The patch of target that this binder covers is a mixed one: greasy leucines and prolines, a pair of histidines, and charges of both signs at the rim. It belongs to the PTS EIIA type-1 domain-containing protein from Rheinheimera, and domains of this family help relay phosphate during bacterial sugar uptake. The binder is a 77-residue helical minibinder. The structures here were modelled and the effects on binding came from a prediction model too; they are reasonable guesses, and nothing was measured.

The target sequence: MVNTALQWLPQLRDIRGIGIKSPISGDIFPLTEHADPLYHSMLLDQALCIKLHQGTIKAPFTGKFTACLDGNRRLRFTHKSGVILQLDLPFALFEQHTKAIRRLTITAIDIEAGQDILQIEQHWLHSHQPIFCVLMLLPHPMIKALFSSQRKVIAAHNAAIIIQTH

The starting binder: QAAFADYDTDAVKKSLKKLFSELFDALDEGDEEKAKKIARDYKKKGDNSGDPAYRILKNLNYRDLFFLVRYYRYFRR

Modelled complex:
Amino acid sequence: MVNTALQWLPQLRDIRGIGIKSPISGDIFPLTEHADPLYHSMLLDQALCIKLHQGTIKAPFTGKFTACLDGNRRLRFTHKSGVILQLDLPFALFEQHTKAIRRLTITAIDIEAGQDILQIEQHWLHSHQPIFCVLMLLPHPMIKALFSSQRKVIAAHNAAIIIQTH
Amino acid sequence: QAAFADYDTDAVKKSLKKLFSELFDALDEGDEEKAKKIARDYKKKGDNSGDPAYRILKNLNYRDLFFLVRYYRYFRR
């Protein structure tokens, strides 16, 4: 097996590695909190759940951005190393008649760390709590180990996942 | 403790190795209809198979299943 499953720690401060910042603000939980069979199964073993607090989605690092999969609900952030961080938004955000989403970086392929990507409208956000998103690193041979902890994260500010590379 | 999965993920992954290898080969060839047939044939066996993965896979649509197969492309080895 090329990659290992995400390891849960009480805190991340004593782990050496590369911090992958969260693209969203919220509370981190294991995937066991998610009702959808794809996530609930925990077969996406490098993934975690985030209970969303704020509607601004930001670039976690400088790289490339794509929002083209599964009705555009899967946001991919690609680092120059080839590592891909994927954020899966709930399908309800993309059900139509609504202006729940305003894309702030619709046409750009290149992104800079901290750049605003997408805004969820505050009314939709308030009326649909709790909102669970899924954050994952896609398997990549350079990743030796992955760690997270149950804590609050702020978009583009603190790490959601710490990785160790070969 | 609400909607937590109640199964051994390592046992499920072992049971998936052959199926996911076959699905990935079909998808890598661009033969989506072959991949769907493999998936349908698997789902037909599942109720009485005793396969620990069946409970999970029977409820996935093709899009989610094929995403999961590509996520686990290294099972082919």

In the starting model, the binder's Tyr7 hydrogen-bonded to the backbone of the target's Ser41, while its Val12, Leu16 and Ile56 gathered around the target's Leu43. Binder Lys13 paired with target Asp45, and binder Arg63 with target Asp70. On the last helix, Asp64 formed a salt bridge with target Arg74, despite having the target's acidic Asp36 and Asp70 nearby. Phe67 lay against target Leu44, Arg74, Gln86 and Met136. Tyr71 and Tyr72 added both packing and hydrogen bonds. Each variant below was built on the running best, which at first was this starting design.

Consider A3K/F4Y/Y72L. Relative to the running best, the affinity of this binder for the target was predicted to be lowered. Ala3 and Phe4 had only brushed target His40, and their replacements held no lasting contact. Tyr72 had hydrogen-bonded to the backbone of target Leu43 and packed against that residue; Leu72 did neither. Leucine has no hydroxyl to replace that hydrogen bond, which may have contributed, but the three substitutions came together and the whole pose shifted. The starting design stayed the running best.

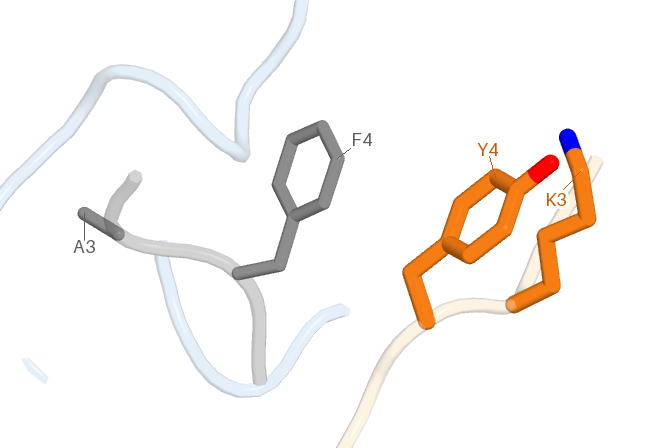
Close-up of F4Y and A3K, with old side chains gray and new ones orange, the old binder laid onto the new pose; no target residue (these would be blue) is close enough to be drawn. In every panel, a dashed line is a polar contact in that particular model; the text follows the consensus of the predictions, so the two can differ.

D64Q is worth a look, because it was predicted to impair binding to the target severely. Asp64 had bridged to target Arg74 and rested on target Leu38. The model gave no trustworthy placement for the variant, so glutamine's own contacts can't be read. A likely reason is charge: glutamine is neutral and can't form a salt bridge with arginine. The substitution was dropped.

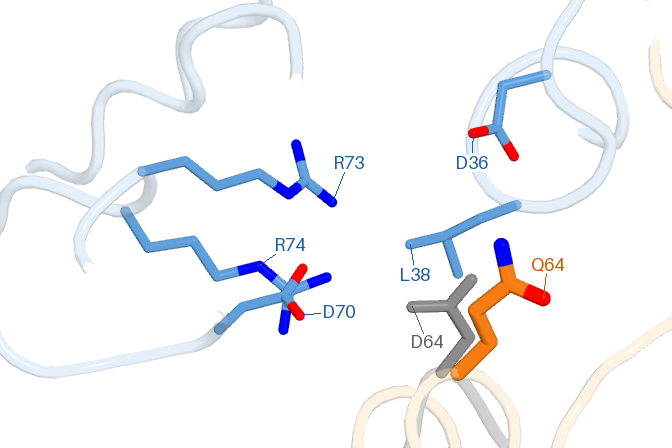
Close-up of D64Q, the variant laid onto the earlier design's pose, with target residues Asp36, Leu38, Asp70, Arg73 and Arg74.

Here F4Y/I56L/F75Y raised predicted binding. Tyr4 now packed against target His34, Ala35 and His40, where Phe4 had only grazed His40. Leu56 kept the contacts of Ile56 with target Ser41 and Leu43 and added Pro37. Tyr75 settled on target Leu138 and Pro139, where Phe75 had held nothing steady. Not everything was gain: Tyr7 lost its hydrogen bond to the backbone of Ser41, though Thr9 picked one up there, and Arg63 lost its salt bridge with Asp70. The added contact area probably helped, but no single substitution can take the credit. All three were carried forward in the new running best.

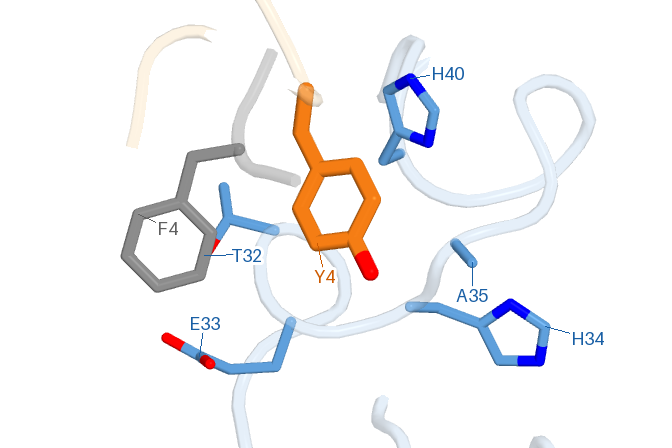
Close-up of F4Y, with target residues Thr32, Glu33, His34, Ala35 and His40.

If F67Y was applied to the binder, binding was expected to go down sharply. Phe67 had packed on target Leu44, Arg74 and Gln86. Tyrosine is still aromatic, and differs only by a hydroxyl, yet the model found no dependable pose for it. The extra polar group was perhaps poorly accommodated here. Phe67 was kept.

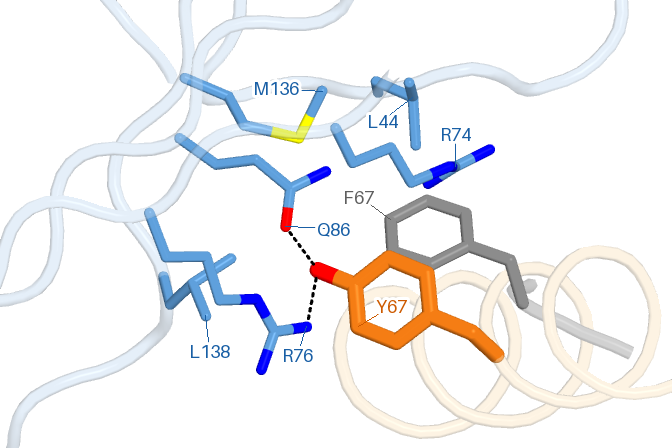
Close-up of F67Y, with target residues Leu44, Arg74, Arg76, Gln86, Met136 and Leu138.

In silico, the Y4D/T9N/D64E variant's affinity declined far below that of the running best. Tyr4 had packed on target His34, Ala35 and His40, and Thr9 had hydrogen-bonded to the backbone of target Ser41. Asp64 by now bridged to both Arg73 and Arg74 of the target. Glutamate keeps that negative charge, but on a longer side chain. With no reliable pose and three changes at once, the blame can't be assigned; losing the aromatic ring at position 4 is one plausible contributor. The running best was unchanged.

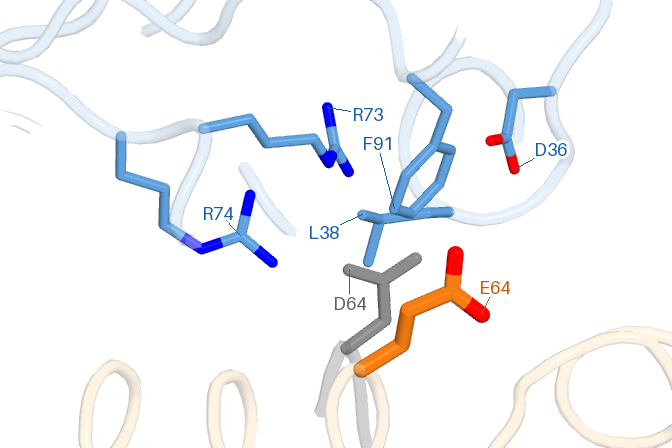
Close-up of D64E, the variant laid onto the earlier design's pose, with target residues Asp36, Leu38, Arg73, Arg74 and Phe91.

Consider N59D/Y71L/R76N. Relative to the running best, the affinity of this binder for the target was predicted to be greatly lowered. Asn59 had leaned on target Pro37, Tyr71 had packed on target Leu44, Leu138 and Pro139, and binder Arg76 had paired with target Asp45 while touching Pro139. Asparagine at 76 is uncharged, so that salt bridge could not survive, which may be part of the story. The model offered no firm pose, and the three effects remain entangled. None was kept.

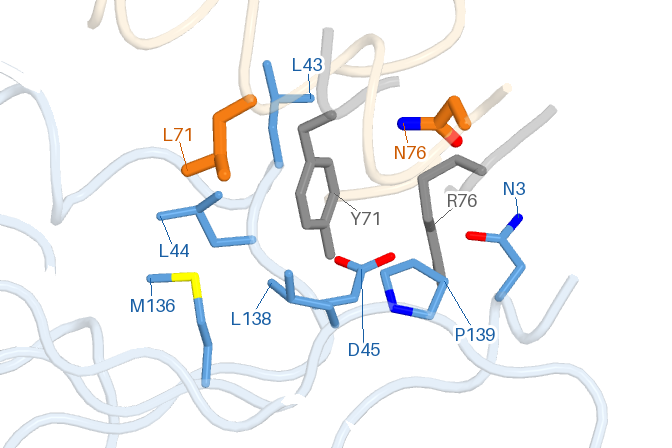
Close-up of Y71L and R76N, with target residues Asn3, Leu43, Leu44, Asp45, Met136, Leu138 and Pro139.

L56V is worth a look, because it was predicted to impair binding to the target. Leu56 had reached target Pro37, Ser41 and Leu43; Val56 kept only Ser41. The pose moved as well: Tyr4 let go of Ala35 and His40, while Arg63 regained its salt bridge with target Asp70. Valine is smaller than leucine, and probably filled this spot less well. With just one substitution, the predicted loss does trace to position 56, and Leu56 stayed.

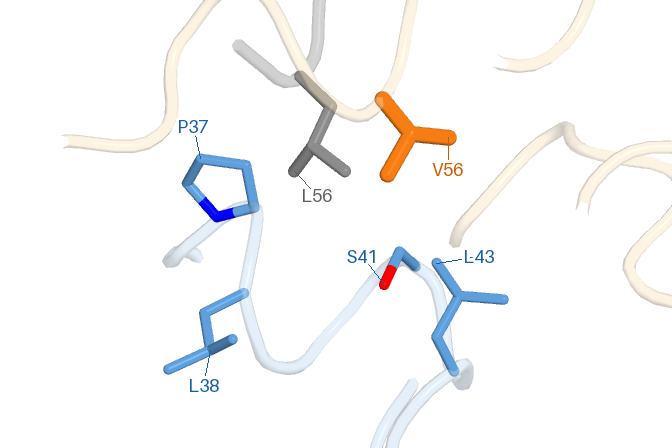
Close-up of L56V, with target residues Pro37, Leu38, Ser41 and Leu43.

Here Y4T/D64N/L68I lowered predicted binding by a wide margin. Tyr4 had covered target His34, Ala35 and His40, Asp64 had bridged to target Arg73 and Arg74, and Leu68 had packed among target Leu38, Leu43 and Leu44. Asparagine is close to aspartate in size but lacks its charge, so the lost salt bridges may have mattered. The pose was again too uncertain to separate the three, and the running best stood.

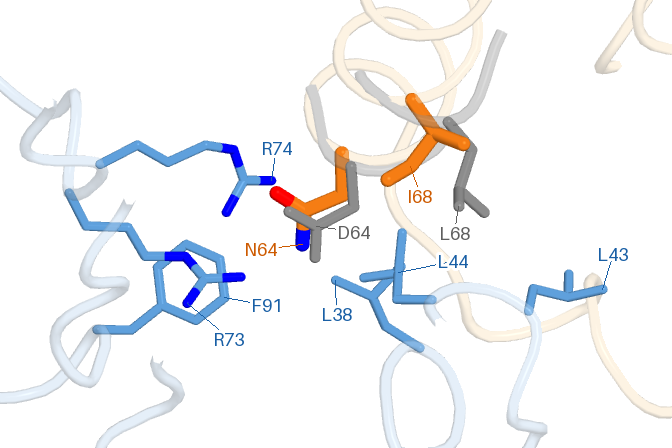
Close-up of D64N and L68I, the variant laid onto the earlier design's pose, with target residues Leu38, Leu43, Leu44, Arg73, Arg74 and Phe91.

If D10E/R63L/L65V was applied to the binder, binding was expected to go down heavily. That is hard to read from the interface. Asp10 and Leu65 had no steady contact with the target, and Arg63 only skimmed Asp70, Gly71 and Arg74. No confident new arrangement emerged, and the contacts don't explain so large a predicted drop. The three substitutions were set aside.

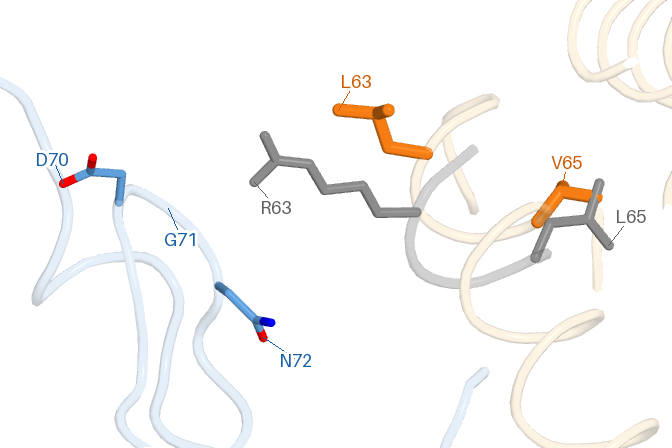
Close-up of R63L and L65V, the variant laid onto the earlier design's pose, with target residues Asp70, Gly71 and Asn72.

In silico, the Y7D variant's affinity declined steeply relative to the running best. Tyr7 had packed on target Pro37, His40 and Ser41, and Asp7 held no steady contact at all. Nearby, Tyr4 lost Ala35 and His40, while Leu60 gained Pro37. Aspartate is small and charged, and likely a poor substitute for a broad aromatic ring here. Tyr7 was retained.

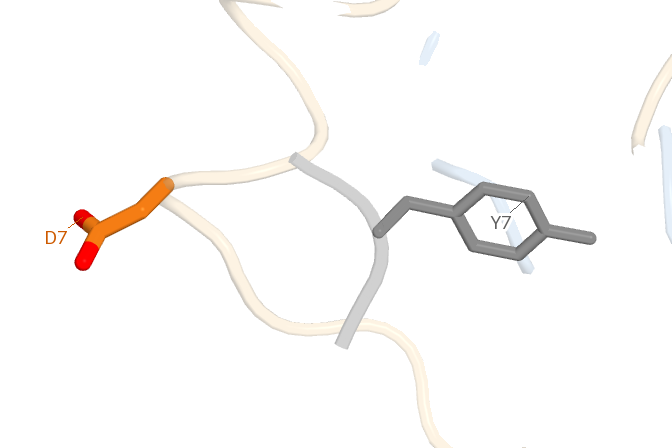
Close-up of Y7D, the old binder laid onto the new pose; no target residue is close enough to be drawn.

Consider D64G. Relative to the running best, the affinity of this binder for the target was predicted to be much lowered. Glycine has no side chain to reach target Arg73 and Arg74 or to rest on Leu38, so the loss of charge and contact together is a reasonable explanation. The predicted pose was not dependable. Asp64 remained.

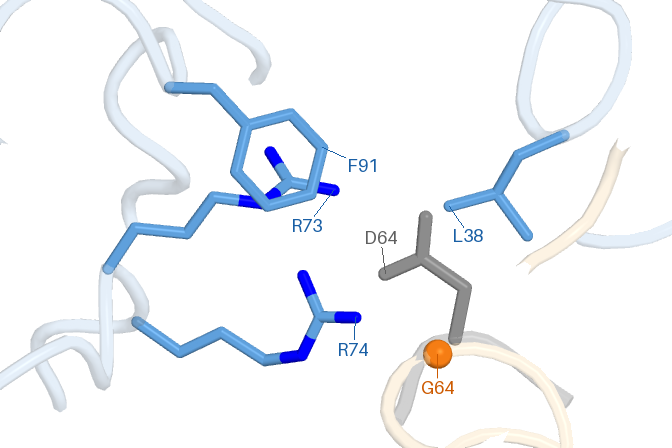
Close-up of D64G, the variant laid onto the earlier design's pose, with target residues Leu38, Arg73, Arg74 and Phe91.

F67E is worth a look, because it was predicted to impair binding to the target drastically. The phenyl ring on target Leu44, Arg74 and Gln86 gave way to a charged, non-aromatic chain. A negative charge could in principle attract Arg74, but the model found no credible pose; burying that charge beside Leu44 was probably costly. Phe67 stayed in place.

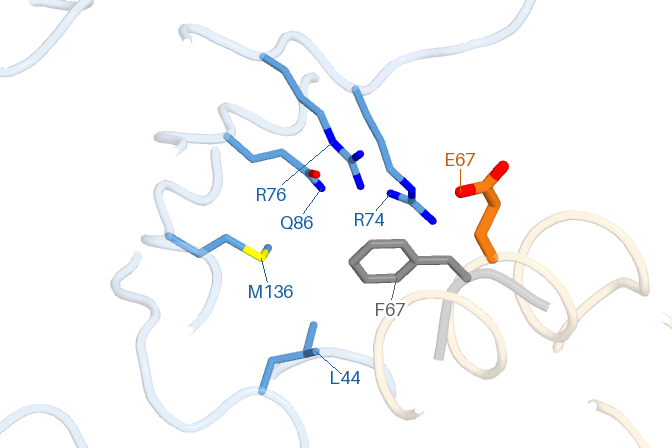
Close-up of F67E, the variant laid onto the earlier design's pose, with target residues Leu44, Arg74, Arg76, Gln86 and Met136.

Here L16H lowered predicted binding. Leu16 had made only light contact with target Leu43, and His16 made none that lasted. Around it the picture was mixed: Tyr71 gained hydrogen bonds to target Asp45, while Thr9 lost its bond to the backbone of Ser41 and Tyr4 came away from Ala35. Histidine is more polar than leucine, and perhaps suited this greasy neighbor less. Leu16 was kept.

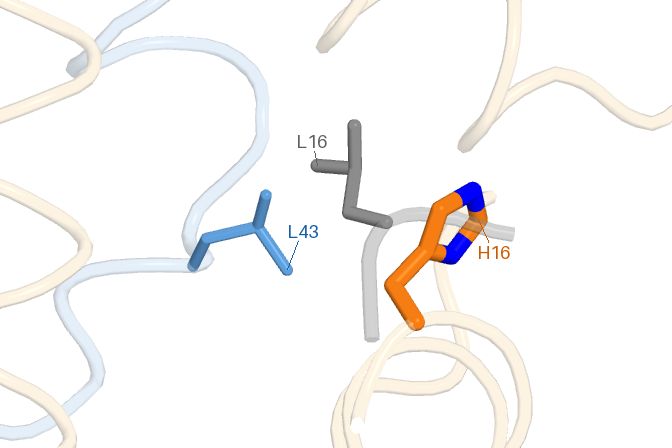
Close-up of L16H, with target residue Leu43.

If L16M/F67Q/R77I was applied to the binder, binding was expected to go down sharply. Leu16 and Arg77 had made only faint contact, with target Leu43 and Met1 respectively. Phe67 had the firmer hold, on Leu44, Arg74 and Gln86, and glutamine there is polar and has no ring. That may be the main loss, though the grouping leaves it unproven and the pose was unreliable. The running best did not change.

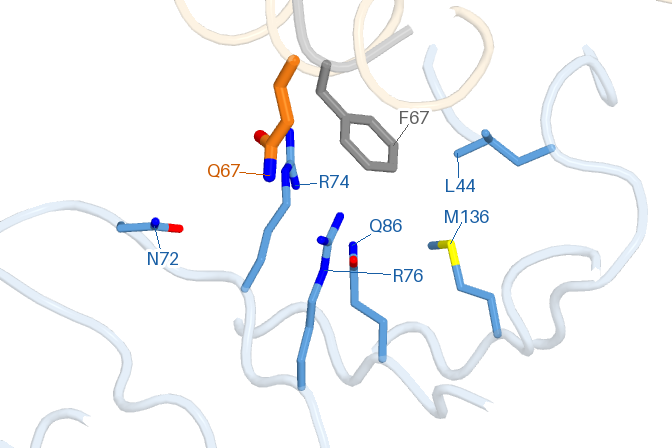
Close-up of F67Q, the variant laid onto the earlier design's pose, with target residues Leu44, Asn72, Arg74, Arg76, Gln86 and Met136.

In silico, the K13R variant's affinity improved over the running best. Lys13 had been packing on target Leu43; Arg13 instead formed a salt bridge with target Asp45. Thr9 also gained packing on Met42 and Leu43. Both side chains are positive, but arginine is longer, which may have helped it engage the acid. This was a lone substitution, so the predicted gain belongs to it, and Arg13 joined the running best.

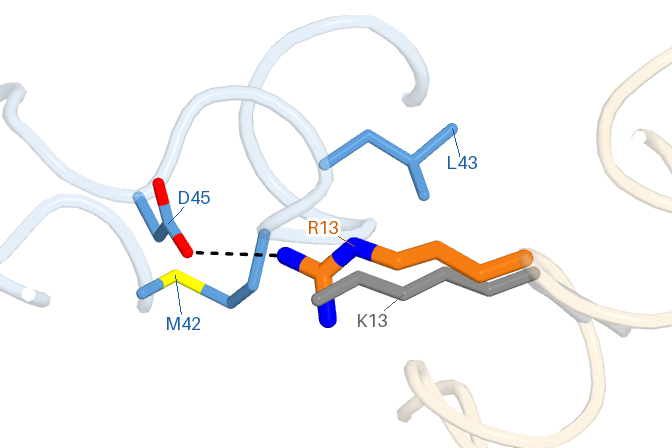
Close-up of K13R, with target residues Met42, Leu43 and Asp45.

Consider L56Y/Y71M/Y75R. Relative to the running best, the affinity of this binder for the target was predicted to be greatly lowered. Leu56 had packed on target Pro37 and Ser41, and Tyr71 on Leu44, Leu138 and Pro139. Tyr75 had touched Leu138 and Pro139 and hydrogen-bonded to the target's own Arg76. An arginine at 75 would bring positive charge toward that positive residue, a possible source of repulsion. No firm pose was available to test the idea or split up the trio, and all three reverted.

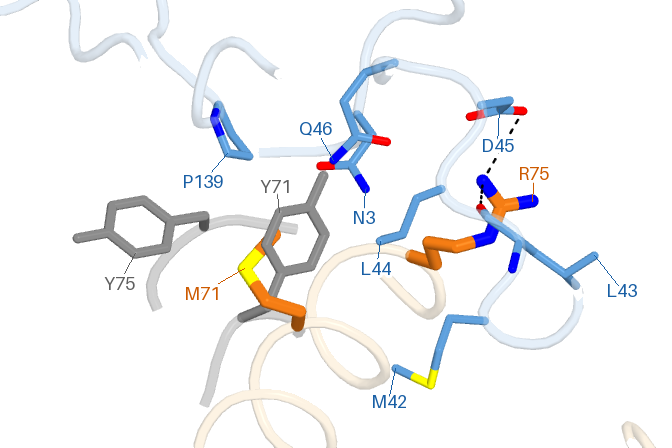
Close-up of Y71M and Y75R, with target residues including Asn3, Leu44, Asp45, Gln46 and Pro139.

A5G/T9V/Y72L is worth a look, because it was predicted to impair binding to the target severely. This time the contacts were readable. Val9 lost Thr9's hydrogen bond to the backbone of target Ser41 and its packing on Leu43, keeping only Met42. Leu72 lost the hydrogen bond to the backbone of Leu43 and merely grazed that residue. Position 5 hardly changed. Valine and leucine can't make side-chain hydrogen bonds, which may account for much of the drop, though not for how it divides between them. The running best held.

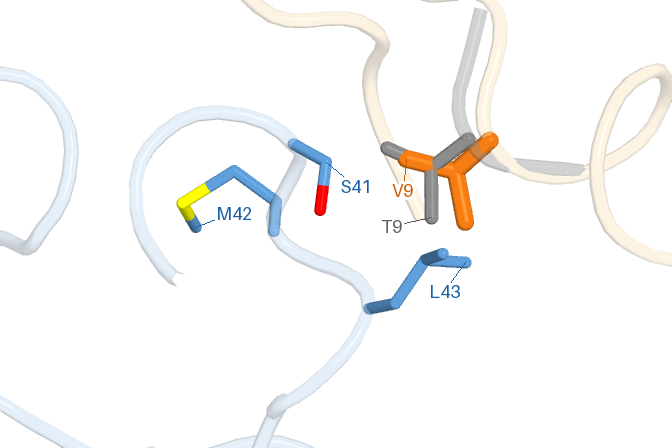
Close-up of T9V, with target residues Ser41, Met42 and Leu43.

Here V12I/L68A/Y74K lowered predicted binding by a large margin. Val12 had packed on target Leu43 and Leu68 on Leu38, Leu43 and Leu44, while Tyr74 had no steady contact. Alanine is much smaller than leucine, so lost packing at 68 is a fair suspicion, but the pose was unclear and the changes were never separated. None was adopted.

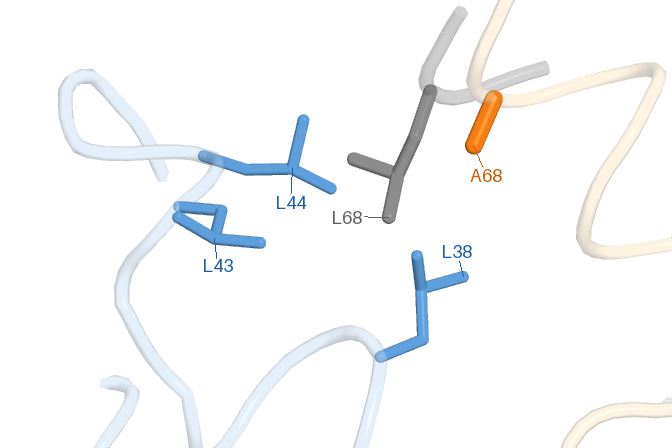
Close-up of L68A, the variant laid onto the earlier design's pose, with target residues Leu38, Leu43 and Leu44.

The overall best was therefore the starting design with F4Y/K13R/I56L/F75Y, and it was predicted to bind far better than the start.

The best binder: QAAYADYDTDAVRKSLKKLFSELFDALDEGDEEKAKKIARDYKKKGDNSGDPAYRLLKNLNYRDLFFLVRYYRYYRR

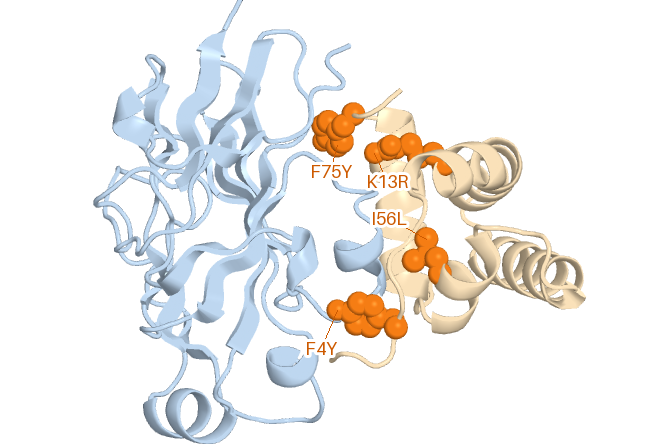
The whole complex, target pale blue and binder pale orange, with the side chains that differ from the start shown as orange spheres.

What did this target seem to want? The predictions most clearly favored phenylalanine at position 67, against target Leu44, Arg74 and Gln86: tyrosine and glutamate each failed there alone, and glutamine failed in company. Hydrophobic and aromatic wasn't enough if a polar group came with it. Beside it, position 64 favored aspartate facing Arg73 and Arg74. Glutamine and glycine were each heavily penalized alone, so a neutral residue is best avoided; glutamate was tried only alongside other changes, and remains open.

On the neighboring surface, leucine was favored over valine at 56, near Pro37 and Ser41, and over histidine at 16, near Leu43. Tyrosine was strongly favored over aspartate at 7, beside His40. Arginine was favored over lysine at 13, where it could pair with Asp45.

Other preferences are more tentative, because the substitutions came in groups. Tyrosines at 4, 71, 72 and 75, threonine at 9, leucine at 68 and arginine at 76 all had contacts worth protecting, and variants that replaced them were predicted to do worse. The predictions favor keeping those aromatic rings, hydrogen bonds and charges, and testing any change there one at a time.